Fitting a minibinder to a Flavobacteriaceae carboxypeptidase family protein

The surface covered by this binder centred on a β-strand of the target, a carboxypeptidase family protein from Flavobacteriaceae. Aromatic residues and lysines lined the strand, and nearby loops added a mixture of hydrophobic, polar and charged side chains.

Target sequence: MQKEPSVIKSILMSLVVICFCQQLHCQNVLEGIYSSLAPNQEAYNYFEFSKNGTFEYHSGASLGDDVYGKGHYLIKNDSLILDYDLTELQVNTFHKYKTYYNSLDSIKVKVTVFDQRKRKLFNVSVFDPKGKRGTLTNDEGNAVLNFEKEEGYQTIIVSNVCCGNYSLNINTQLNYEITVYLPEEPITPTTIKYETTKYEILEQNNNQVKLKDGDQIINFLKL

Starting sequence of the 63-residue binder: MNLTEDEKRIVKEMQKDNPGVEVLAAKFERNQINPLGDLYDRKTLLVRVADGKIYNVVHGRDV

Co-folded model of the target and the binder:
């Protein structure tokens, strides 16, 4: 692949343009995605800034975020101040339920699945790990399983690719209406909230921001 | 047992469909908060069914 001289010239020309624009845009706002990692790999570490003074932080890999935060930023006296005051409440999967009794020989377990913005989730797996019974939620986010009444408890698993398994225990003498609330991101992300972080800005232009965090220097390039 | 008219109707309907069901106790929890911060009310009936077994039957609604 001997297009490297042309690619090198494009990279050098881009560097010259970046330097030139740096002189024109020393500003108190940022816009866009700024990454400390190269594109075209599965790992990521980036901020997304908006001109309205908000930001998001994302760090993770192919399984999604390991760390997430959201808030307001301020650029003041060559410092970037990040206040993680907007990190949305995301909790682990939880559920609520209603039960009712009837004298039938079987029970019905209706599971409705939402995300934590209360949007119905299609195609979520709802199954009995022991009894080979399972189904997917429909367009209304509903799945129904039927069991014969028996003594004791039955495990039901609600599973989505993003979020792993959630186990429910039901009394097999009662009918259930269960509502499950899945997070939009994997359960594992560490969230940053109720914190303020301050970086020293060593360089800022339209295409990069170079930050100092204690003794470490981290370069973020605009994607 | 201090039930509202709606709650009395719920008990009556359960007993109509299930002869011999006895409501032993009721617990009514107002203004409960789910992990997302939404308010809801929850009611739990302790019932004894015809074969003598006892269950908690949960009737809740969002507020």

All structures and outcomes described here were predicted by computation, and none was checked at the bench. Each mutant was made from the best design so far, called the baseline, and compared with it. Mutations always refer to the binder.

N18W, in a binder loop, probably made a worse binder. It exchanged a small polar amide for a bulky indole ring. Neither the starting design nor this mutant could be placed reliably on the target, so there were no contacts to explain the difference. The starting design remained the baseline.

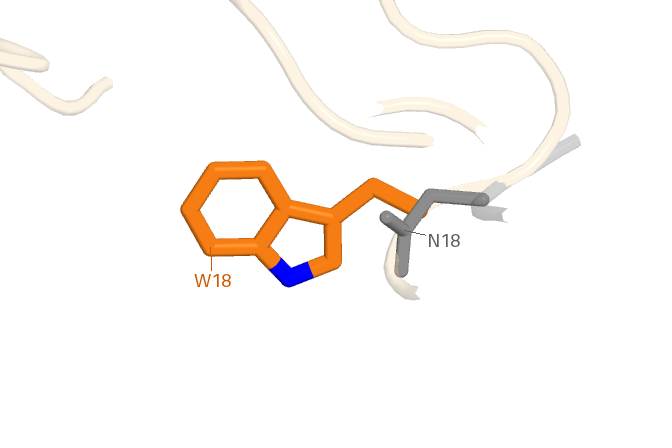
N18W, with the old binder laid onto the new pose, the old side chain gray and the new one orange; target residues, blue in close-ups, are too distant to appear here. Dashes in these pictures mark polar contacts in a single prediction; some don't hold up in repeat predictions, and the text doesn't count them.

Under N18E, the predicted affinity moved downward. This put a negative charge at the same loop position, but the binding arrangement was still uncertain and offered no structural reason for the result. The binder kept Asn18.

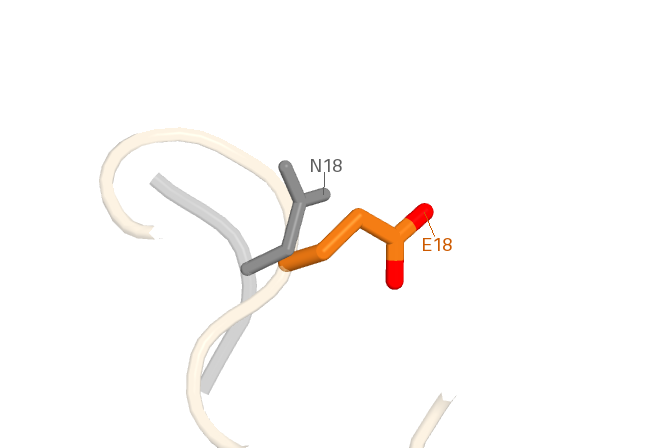
N18E, with the old binder laid onto the new pose and no target residue near enough to draw.

Following N34D, in its second strand, the binder was predicted to bind more strongly. The complex now had a well-defined arrangement, in which binder Asp34 lay against target Phe94 and Lys96 and formed a salt bridge with the lysine. Aspartate is nearly the same size and shape as asparagine, so the likely benefit was a negative charge placed beside a positive one without added bulk. This mutant became the baseline.

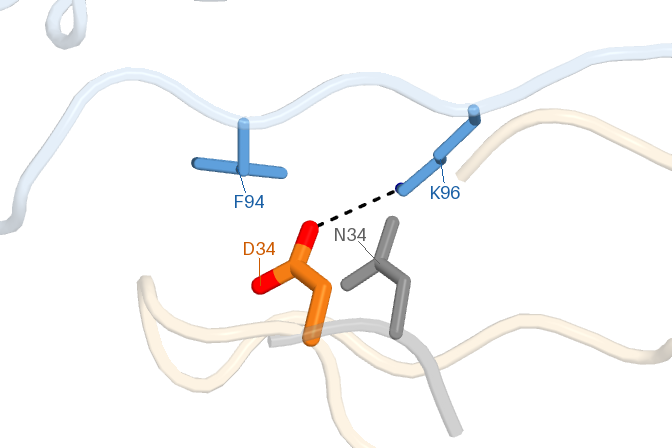
N34D beside target Phe94 and Lys96.

The pair L36Q and K53R fell far short of the baseline in predicted binding. Binder Leu36 had rested its loop against target Phe94 and Gln116, while binder Lys53, in the fourth strand, had no consistent partner. The mutant could no longer be positioned with confidence. Replacing a hydrophobic side chain with an amide beside an aromatic ring was a plausible cause, although the mutations were not tested separately. Both were discarded.

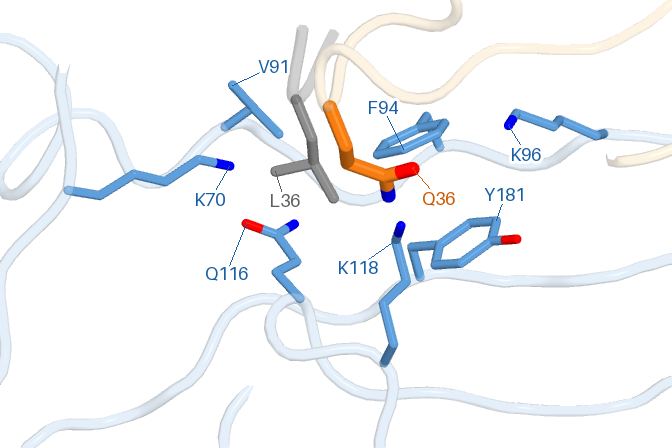
L36Q laid onto the earlier pose, among target residues including Val91, Phe94 and Gln116.

Introduced into the baseline, D34E greatly loosened the modelled binding. Binder Asp34 had touched target Phe94 and paired with target Lys96, whereas the glutamate version had no dependable placement. Glutamate keeps the charge and adds a methylene group, which suggested that reach and geometry mattered here as well as charge. Asp34 stayed.

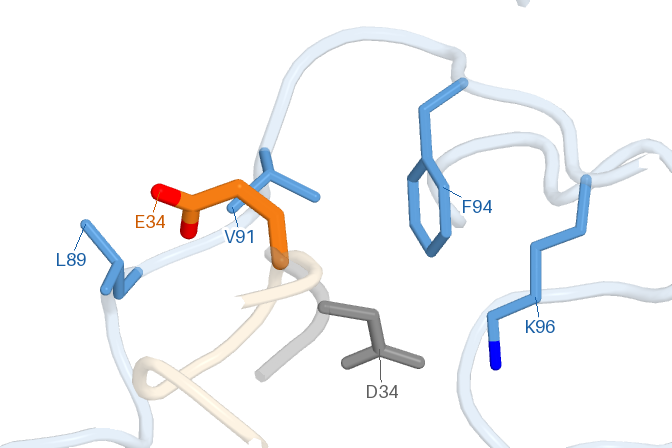
D34E laid onto the earlier pose, with target Leu89, Val91, Phe94 and Lys96.

N18E with L36N seemed to diminish the computed affinity sharply. In the baseline, binder Asn18 lay against target Tyr101 and hydrogen-bonded to the target backbone at Tyr101 and Ser103, and binder Leu36 met target Phe94 and Gln116. With both loops altered, the binder's position became uncertain. A glutamate side chain cannot donate hydrogen bonds as asparagine can, and asparagine offers less nonpolar surface than leucine, so either mutation could have contributed. Neither was kept.

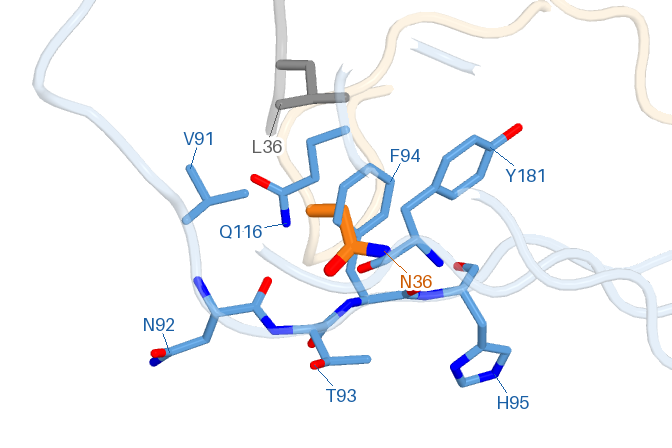
L36N laid onto the earlier pose, with nearby target residues including Val91, Phe94 and Gln116.

L39F, in the third strand, was probably a neutral change. Neither leucine nor phenylalanine made a lasting contact with the target, which would explain why exchanging one hydrophobic side chain for the other mattered little. The baseline retained Leu39.

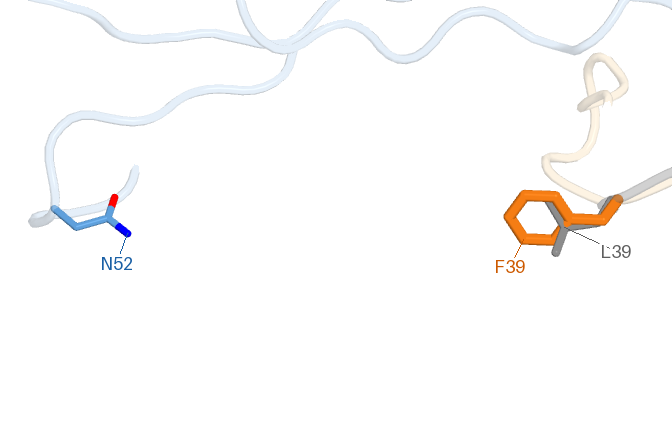
L39F with target Asn52.

Under P35F and R42L together, the expected affinity dropped steeply. Binder Pro35, in a loop, had nestled against target Val91 and Phe94, and binder Arg42, in the third strand, had hydrogen-bonded to target Tyr97. No reliable complex emerged for the mutant. Losing the rigid proline might have reshaped the loop, and a leucine side chain could not supply the hydrogen bond, but these effects could not be told apart. The baseline was unchanged.

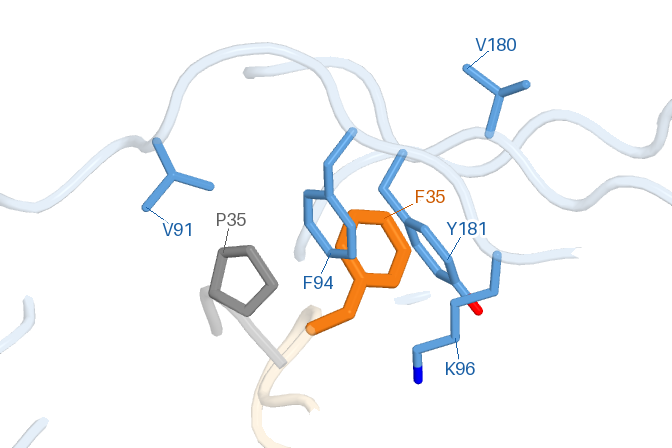
P35F laid onto the earlier pose, near target residues including Val91, Phe94 and Tyr181.

Following G60D, in the fourth strand, predicted binding was much stronger. Binder Gly60 had used its backbone to hydrogen-bond to target Lys98. Asp60 instead lay against target Lys96 and Tyr97, and bonded to the backbone of Tyr97 through both its own backbone and its side chain. Elsewhere, binder His59 came to rest on target Lys98, and binder Arg42 lost its hydrogen bond to Tyr97. The aspartate appeared to secure the pairing of binder and target strands, outweighing that loss. G60D joined N34D in the baseline.

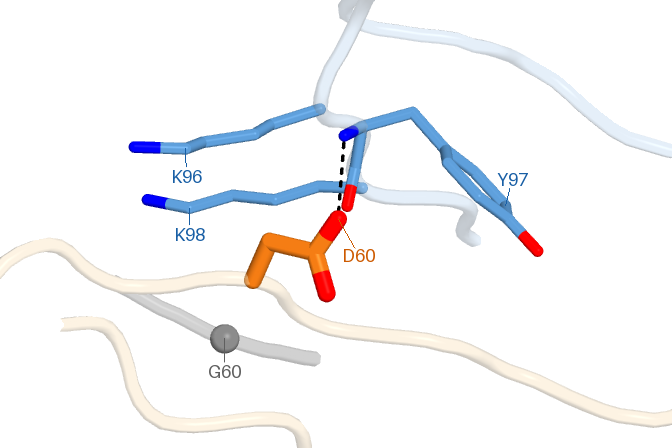
G60D alongside target Lys96, Tyr97 and Lys98.

The V49Y mutant, altered in the third strand, underperformed the baseline in the predictions. Both valine and tyrosine leaned on target Tyr101, and binder Asp51 also gained contact with that residue. The contacts therefore did not explain the decline, though they showed that more contact need not mean a better design. The binder kept Val49.

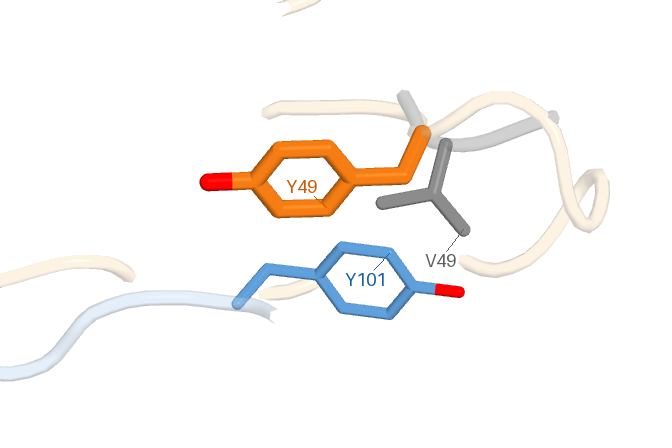
V49Y next to target Tyr101.

Built into the baseline together, Y40Q and N56E tightened the predicted binding. Binder Tyr40, in the third strand, had simply rested against target Lys96; Gln40 kept that contact and added a hydrogen bond to it. Binder position 56, in the fourth strand, only grazed target Thr99 and Leu174 before and after, while binder Asp34 lost touch with target Phe94. An amide oxygen is a good acceptor for lysine, which offered one explanation, but neither mutation was tested alone. Both were carried forward.

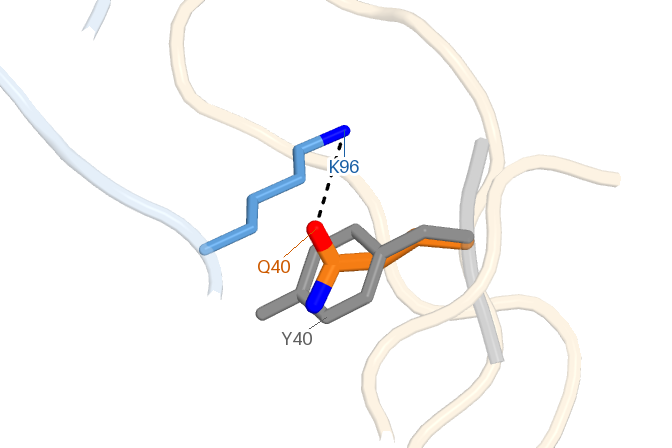
Y40Q beside target Lys96.

D60F appeared to reduce the modelled affinity greatly. Phenylalanine still lay against target Lys96 and Tyr97 and preserved the hydrogen bond between the backbones, but its side chain could not bond to the backbone of Tyr97 as aspartate had. Glycine had also lacked that ability, so both comparisons pointed to a role for the carboxylate, perhaps helped by the neighbouring lysines. Asp60 was retained.

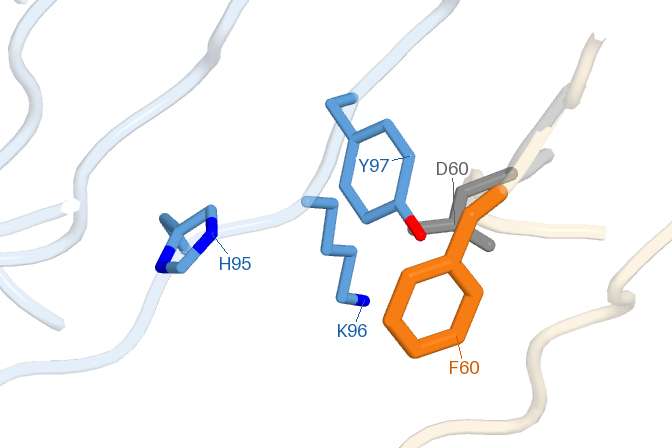
D60F with target His95, Lys96 and Tyr97.

V47I, in the third strand, probably made little difference to binding. Binder Val47 had no persistent target contact, and the slightly larger isoleucine just brushed target Tyr101. Binder Val57 also settled against target Thr99. These additions were apparently too marginal to matter, and the baseline kept Val47.

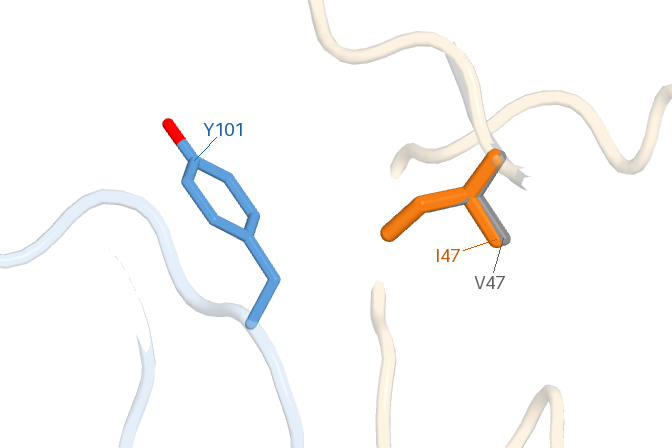
V47I near target Tyr101, with the old binder laid onto the new pose.

Under D34E, now tried with binder Gln40, Glu56 and Asp60 in place, the computed affinity moved far downward. Binder Asp34 had been in contact with target Lys96 and salt-bridged to it, and lengthening the side chain again left the complex poorly defined. Improvements elsewhere had evidently not relaxed the preference for the shorter acid, and the mutation was dropped.

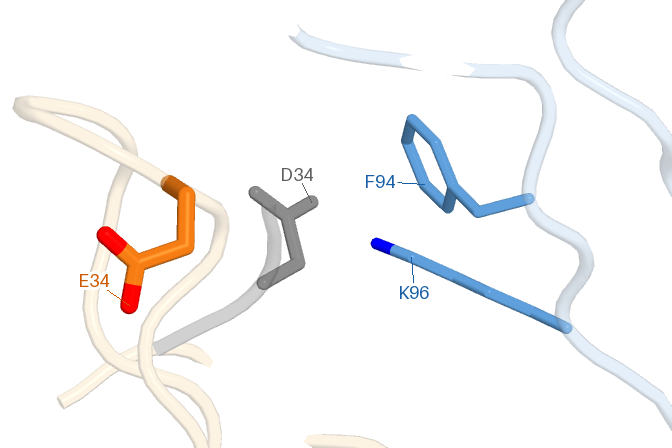
D34E laid onto the earlier pose, with target Phe94 and Lys96.

Following N18G and Y55H, the binder was expected to bind far more weakly. Binder Asn18 had touched target Tyr100 and hydrogen-bonded to the backbone of target Tyr101. Binder Tyr55, in the fourth strand, had fitted among target Tyr101, Gln173 and Leu174, with a hydrogen bond to Gln173. The mutant had no trustworthy placement. Glycine removes the amide and histidine has a shorter reach than tyrosine, so either might have undermined this end of the interface. Neither was adopted.

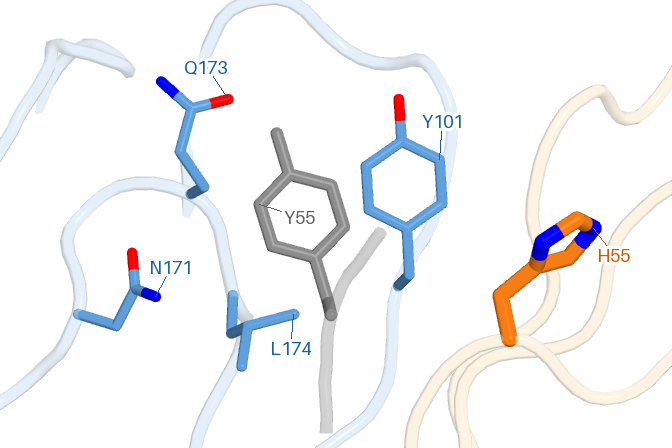
Y55H laid onto the earlier pose, among target Tyr101, Asn171, Gln173 and Leu174.

The combination of N18I and V49Y ranked far below the baseline in predicted binding. Binder Ile18 lost asparagine's contacts with target Tyr100 and the Tyr101 backbone. Binder Tyr49 still met target Tyr101, as valine had, but binder Tyr55 no longer did. V49Y alone had caused a milder decline, suggesting that losing the amide added to the damage, although that comparison involved an earlier baseline. Both mutations were set aside.

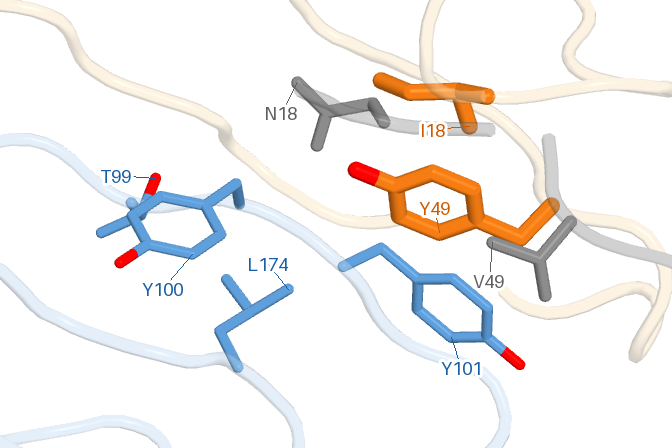
N18I and V49Y with target Thr99, Tyr100, Tyr101 and Leu174.

The best design in the series carried N34D, Y40Q, N56E and G60D. It ranked far above the starting design in predicted binding, and its interface was modelled with confidence.

Final sequence: MNLTEDEKRIVKEMQKDNPGVEVLAAKFERNQIDPLGDLQDRKTLLVRVADGKIYEVVHDRDV

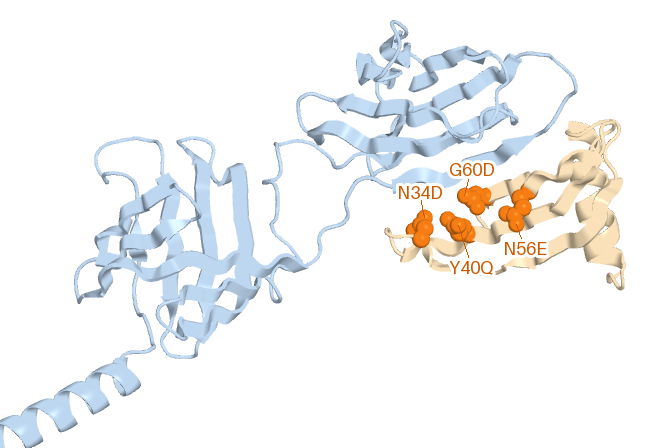
The whole final complex, with the target pale blue, the binder pale orange and the side chains that differ from the start shown as orange spheres.

The predictions favored a binder that paired its fourth strand with the target's strand, joining the backbones of binder Val58 and Asp60 to target Thr99 and Tyr97, and that surrounded target Lys96 with acidic and polar groups. The clearest preferences were for aspartate at binder position 34, to form the salt bridge, and at position 60, to reach the target backbone. Binder Gln40, favored in company with Glu56, also bonded to Lys96. Further salt bridges linked binder Asp62, Asp38 and Lys53 to target Lys96, Lys118 and Glu151, respectively, though their individual worth was not tested.

On either side, the favored design kept binder Pro35 and Leu36 against the hydrophobic patch around target Phe94, and gathered the amide of binder Asn18, the compact Val49 and the aromatic Tyr55 around target Tyr101. The evidence for positions 35, 36 and 55 came only from paired mutations and was less certain. The predictions argued against a longer acid at 34, glycine or phenylalanine at 60, tyrosine at 49 and every replacement tried for Asn18, and they offered no reward for larger hydrophobic side chains at 39 or 47.